Student: What are the two sequences?

Tutor: The target is a bacterial acyl carrier protein: MNHNEILEQLTPIFAKVFFDESIKISEKTTAADVVGWDSLNHVALISEVENHFNVQFDIDDIVSMKNVGDMVALIQKNVD

The starting binder is a nanobody, numbered sequentially along its chain: EVQLVESGGGLVQAGGSLRLSCVASGISAHIGFMAWYRQPPGNERDWVATIFGGRTKYADSVKGRFTVSRDNAKNTLYLQMNSLEPEDTATYYCWDVPGDIWGQGTLVTVSS

The predicted pose of the binder on its target:
């Protein structure tokens, strides 16, 4: 699964979690860039991503994520 | 806007127990993704434990002695510290990981 495919699949997940159907994300998107990205929605976002891609991230990897690009890379590693 | 306040620190003898509290307040405050760190006197902050949803992870130095829990109704994160050793002496901080917000810390002193 390539980078752009993962990013395209993440967009509706972000839209659902943050209640923003017009949301735009990129590899450089951080929590500071998204209104409502707090601890609760972070947990919800990761859970939705894990369910969608059928993966379970290690907590150290979750802590190390700094942007959406890190999330994409982590997804690629776990689905390949 | 999110604020974290630690409490429960104090002086305790080696082998004793303490429970620390971290109360989160403010708009959008939540305790779903939090960590405990500690700063021994004259040293840097060391990671103690992380909670992410229903998952927890502990530093090797505290495994089996420290337990993280939460009370969602009170928006409070707890650190139960058992079998305390003098090496556990530090200021303990809670950290809101996604928000990069730190509390002010609570001092724990473990005497021999």

Student: Where do they meet?

Tutor: At a mostly helical site, where the target's nonpolar Leu40, Val43, Ile46, Ile59, Ile62 and Val63 lie among Ser39, His42 and the acidic Asp38, Glu50, Asp58 and Asp60. All structures and binding outcomes here are computed from models, not measured. Each mutant is built on, and compared with, the best design so far, the incumbent.

Student: What does the binder's His30 to Tyr do?

Tutor: It comes out level in the prediction and is not kept. In CDR1, His30 touches the target's Leu40. The larger ring also reaches Ser39 and Val43, with no evident benefit.

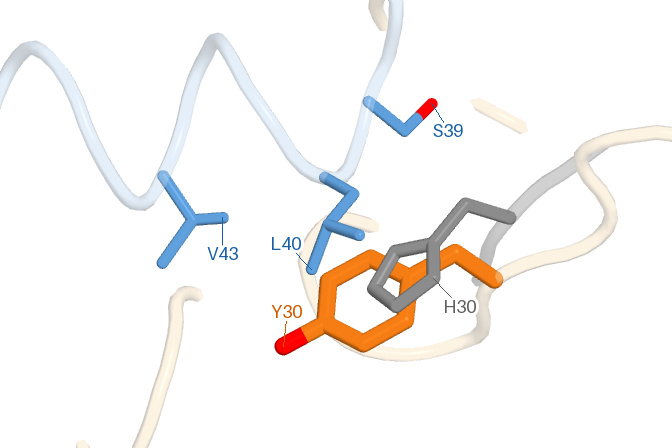
His30 to Tyr beside the target's Ser39, Leu40 and Val43, with the old side chain gray, the new one orange and target residues blue. Throughout, dashed lines are the polar contacts of just the one model drawn; the text counts only contacts that most of the models share.

Student: And Gly54 to Asp, in CDR2?

Tutor: The prediction is about even, so Gly54 stays. Neither residue has a steady contact with the target.

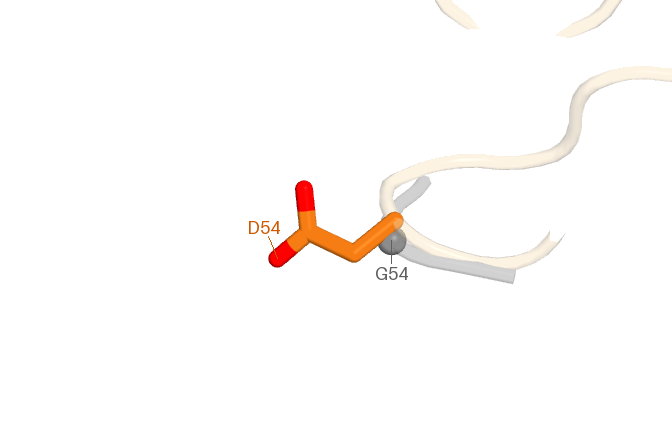
Gly54 to Asp, with no target residue close enough to draw.

Student: Ser28 to Arg, in CDR1?

Tutor: This mutant comes out ahead in the prediction and becomes the incumbent. Serine only grazes the target's Asp38, whereas the long, positive arginine lies against it and forms a salt bridge, the likely source of the gain.

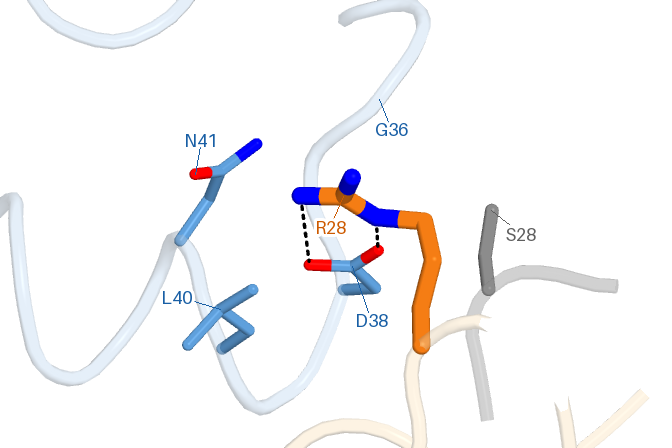
Ser28 to Arg near the target's Gly36, Asp38, Leu40 and Asn41.

Student: What about Arg28 to Tyr?

Tutor: It falls far behind in the prediction. Tyrosine has no charge to pair with the target's Asp38, though the model finds no reliable binding arrangement in which to check that explanation.

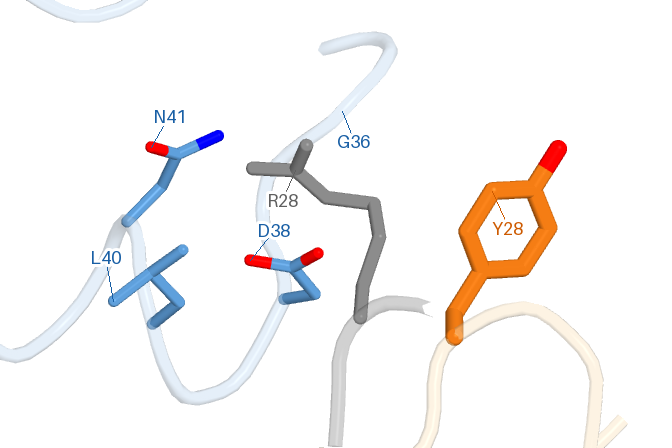
Arg28 to Tyr near the target's Gly36, Asp38, Leu40 and Asn41.

Student: Phe52 to Asn, in CDR2?

Tutor: That comes out far behind, with no dependable predicted complex. The ring rests on the target's Val43, Ile46, Ile59 and Ile62, a greasy patch that a small polar amide presumably covers poorly.

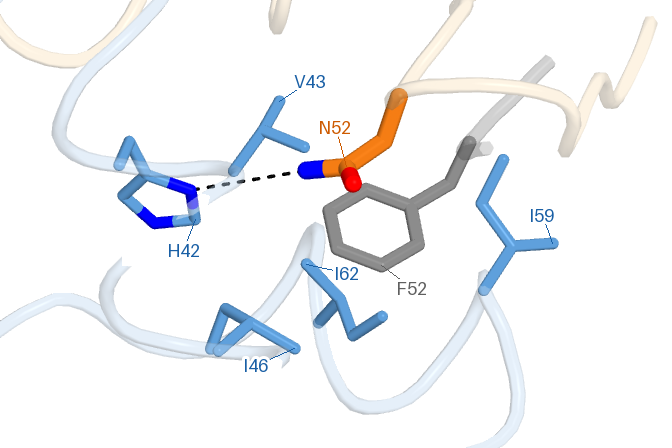
Phe52 to Asn with the target's His42, Val43, Ile46, Ile59 and Ile62.

Student: Arg55 to Ser, in the same loop?

Tutor: The prediction puts it far behind and leaves its placement uncertain. Arg55 forms a salt bridge with the target's Glu50, hydrogen-bonds to the Phe57 backbone and leans on Gln56 and Ile59. Serine lacks both the charge and the reach.

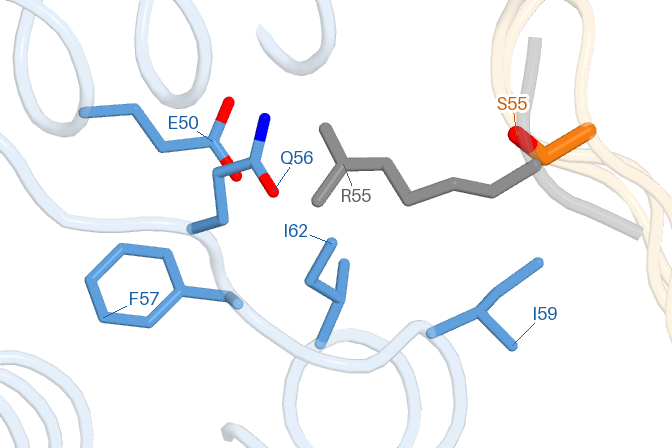
Arg55 to Ser with the target's Glu50, Gln56, Phe57, Ile59 and Ile62.

Student: Ile31 to Val, in CDR1?

Tutor: It comes out far ahead in the prediction and is the new incumbent. Neither side chain steadily touches the target, but the binder's Arg28 gains contact with Leu40, and His30 a hydrogen bond to Ser39. The smaller residue may let the loop settle differently.

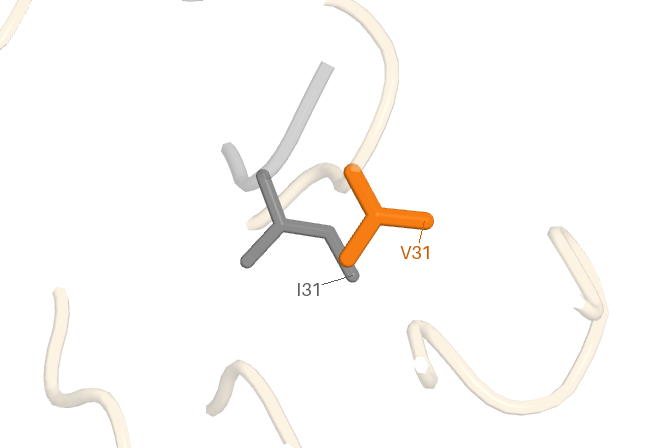
Ile31 to Val, with no target residue within drawing range.

Student: Next door, Gly32 to Trp?

Tutor: This lands far behind in the prediction. Glycine just brushes the target's Val43, while tryptophan covers Ser39 and Leu40 and bonds to Ser39 through its backbone. However, the binder's Arg28 leaves Leu40, and His30 trades its Ser39 contacts for a backbone hydrogen bond. The bulk may displace its neighbours.

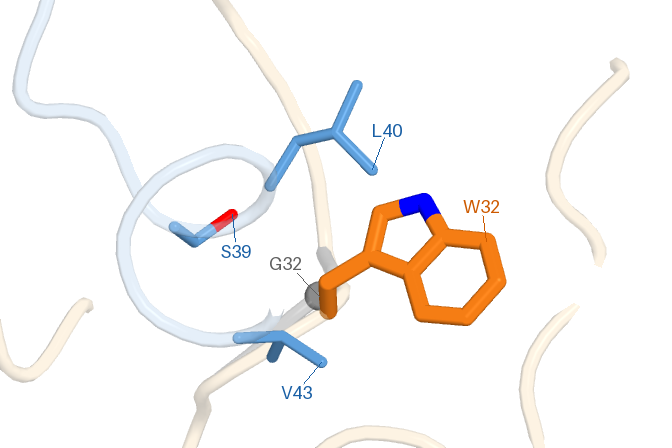
Gly32 to Trp with the target's Ser39, Leu40 and Val43, the old binder overlaid on the new pose.

Student: What about Arg28 to Ser, Gly32 to Arg and Asp96 to Thr together?

Tutor: They come out far behind, without a trustworthy predicted complex. The mutant gives up the arginine paired with the target's Asp38, adds bulk at 32 and replaces a CDR3 aspartate that hydrogen-bonds to Ser39. No single substitution can be blamed.

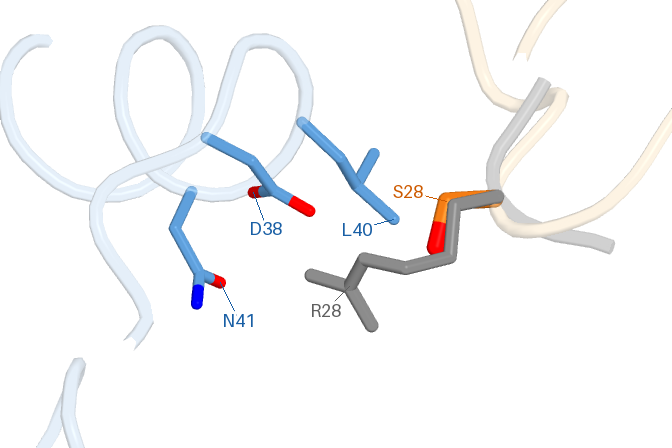
Arg28 to Ser with the target's Asp38, Leu40 and Asn41, the mutant overlaid on the earlier pose.

Student: Pro98 to Leu, in CDR3?

Tutor: It roughly ties in the prediction, so the incumbent stands. Proline touches the target's Ser39 and His42; leucine reaches Ala31, Trp37, Asp38 and His42. The binder's Arg28 loses Leu40 and His30 loses Ser39, perhaps cancelling the benefit.

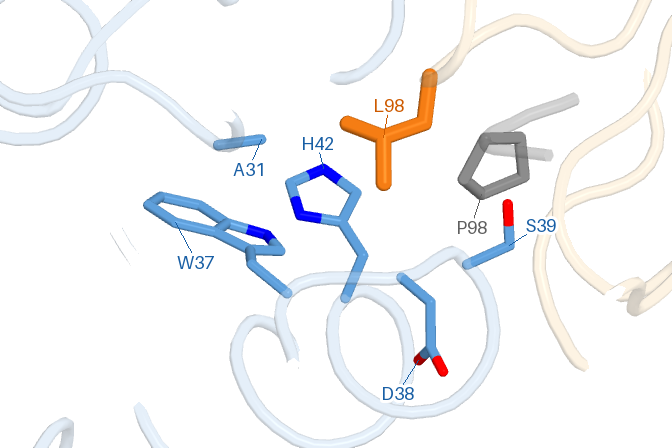
Pro98 to Leu with the target's Ala31, Trp37, Asp38, Ser39 and His42.

Student: His30 to Asp?

Tutor: It comes out behind in the prediction. Aspartate still touches the target's Leu40 and bonds to its backbone, but lacks histidine's contacts with Ser39. That loss, or the added negative charge, may be costly in this version of the loop.

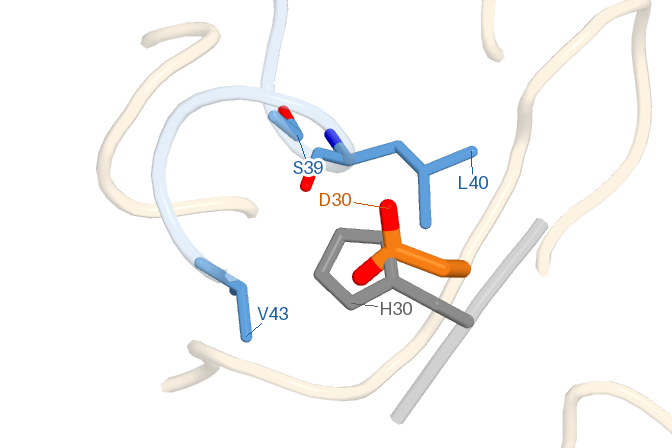
His30 to Asp with the target's Ser39, Leu40 and Val43.

Student: Phe52 to Ile?

Tutor: The prediction places it behind. Isoleucine keeps the target's Ile59 and Ile62 but misses Val43 and Ile46. Taken with the asparagine mutant, this suggests the patch needs breadth as well as hydrophobicity.

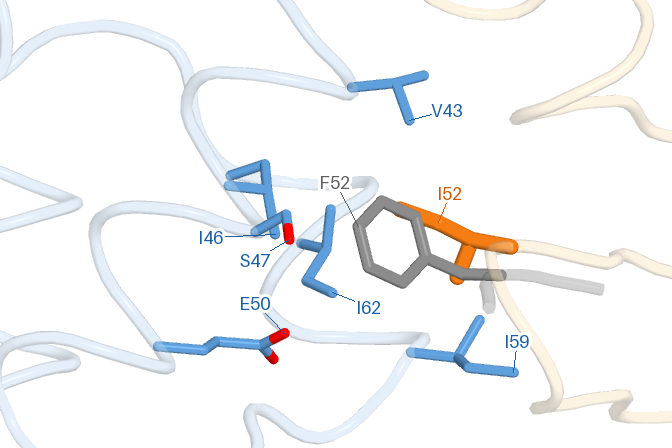
Phe52 to Ile with the target's Val43, Ile46, Ser47, Glu50, Ile59 and Ile62.

Student: And Arg28 to Tyr, now with Val31 present?

Tutor: It again comes out far behind in the prediction. The ring lies against the target's Gly36 and Asp38, but the salt bridge and the Leu40 contact are gone, and the binder's His30 loses Ser39. Aromatic packing seems a poor replacement.

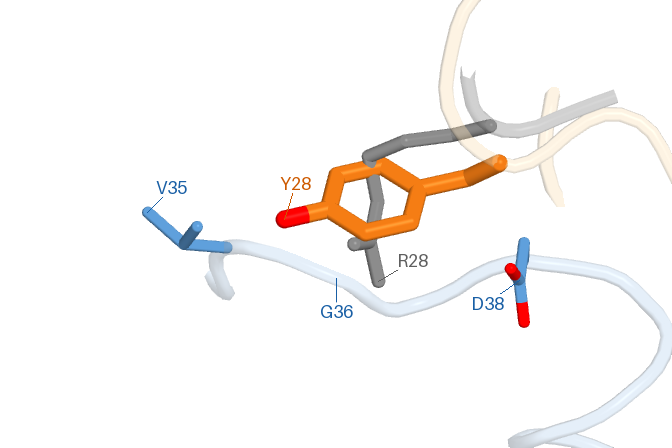
Arg28 to Tyr with the target's Val35, Gly36 and Asp38, the old binder overlaid on the new pose.

Student: Arg28 to Lys, combined with Pro98 to Asn and Gly99 to Leu?

Tutor: The trio ends up far behind in the prediction. Despite its charge, Lys28 holds no steady target contact. Asn98 touches the target's Ser39 and hydrogen-bonds to His42, while Leu99 finds no lasting partner where glycine skimmed Ser39. Their separate effects are unknown.

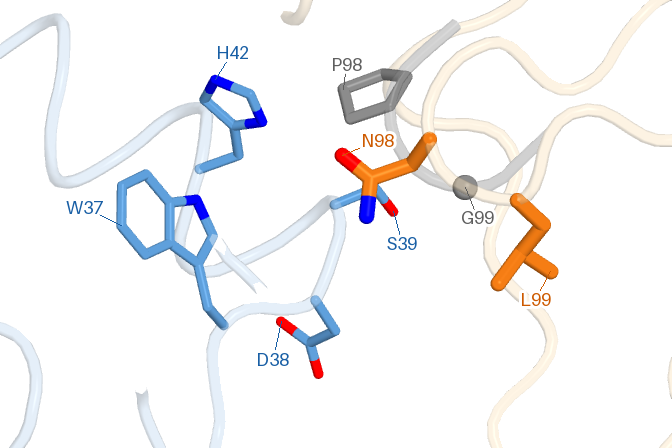
Pro98 to Asn and Gly99 to Leu with the target's Trp37, Asp38, Ser39 and His42.

Student: Arg55 to Gln?

Tutor: It trails far behind in the prediction. Glutamine bonds to the backbone of the target's Phe57 and Ile59 and touches Asp58 and Ile59, but the Glu50 salt bridge disappears and CDR1 contacts shift. Serine is also neutral, so charge probably matters here.

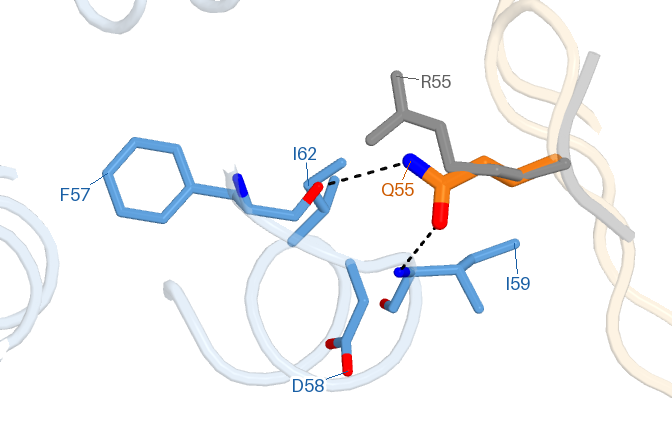
Arg55 to Gln with the target's Phe57, Asp58, Ile59 and Ile62, the old binder overlaid on the new pose.

Student: What about His30 to Asp, Gly32 to Trp and Pro98 to Leu together?

Tutor: They come out ahead in the prediction, and all three join the incumbent. Trp32 covers the target's Ser39 and Leu40, Leu98 meets Ala31, Trp37, Asp38 and His42, and the binder's Val97 gains Val63. Yet Asp30 gives up histidine's contacts and sits near the like-charged Asp38, while Arg28 stops packing on Asp38 and Leu40.

Singly, two of these substitutions fall behind and one ties, so their effects appear interdependent. The contacts do not fully explain why.

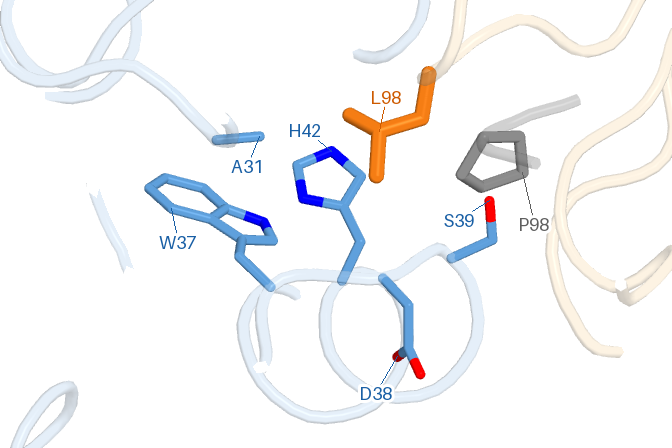
Pro98 to Leu in the triple mutant, with the target's Ala31, Trp37, Asp38, Ser39 and His42.

Student: Phe33 to Glu, in CDR1?

Tutor: It comes out far behind in the prediction. Phenylalanine sits against the target's His42, Ile62 and Val63, which glutamate hardly reaches. A charge probably suits this largely nonpolar spot badly.

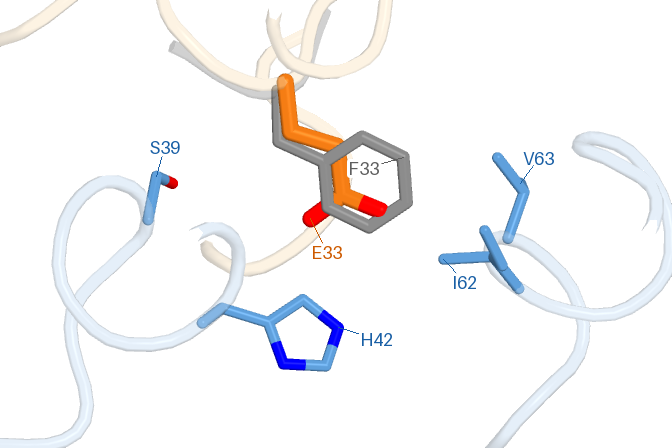
Phe33 to Glu with the target's Ser39, His42, Ile62 and Val63.

Student: Which design is best overall?

Tutor: The one carrying Arg28, Asp30, Val31, Trp32 and Leu98, which comes out far ahead of the start in the prediction, with a confidently modelled interface: EVQLVESGGGLVQAGGSLRLSCVASGIRADVWFMAWYRQPPGNERDWVATIFGGRTKYADSVKGRFTVSRDNAKNTLYLQMNSLEPEDTATYYCWDVLGDIWGQGTLVTVSS

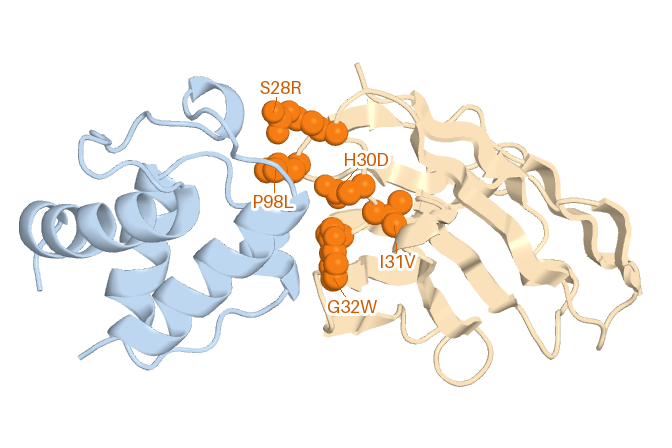
The final complex, with the target pale blue, the binder pale orange and side chains that differ from the start as orange spheres.

Student: So what does this target want from a binder?

Tutor: The predictions favor broad aromatic side chains over its nonpolar centre: Phe52 against the target's Val43, Ile46, Ile59 and Ile62, and Phe33 against His42, Ile62 and Val63. At the acidic rim they favor Arg55 paired with Glu50. The binder's Lys57 also pairs with Asp58 and Asp60, though no mutant tests it.

Near the target's Asp38, Ser39 and Leu40, preferences depend on context. Arg28 helps when introduced, although it is not among the final design's main contacts. Val31 seems to help indirectly, and Asp30, Trp32 and Leu98 come out ahead only as a group. The predictions argue against smaller or polar replacements for the two phenylalanines, neutral residues at 55, and tyrosine at 28.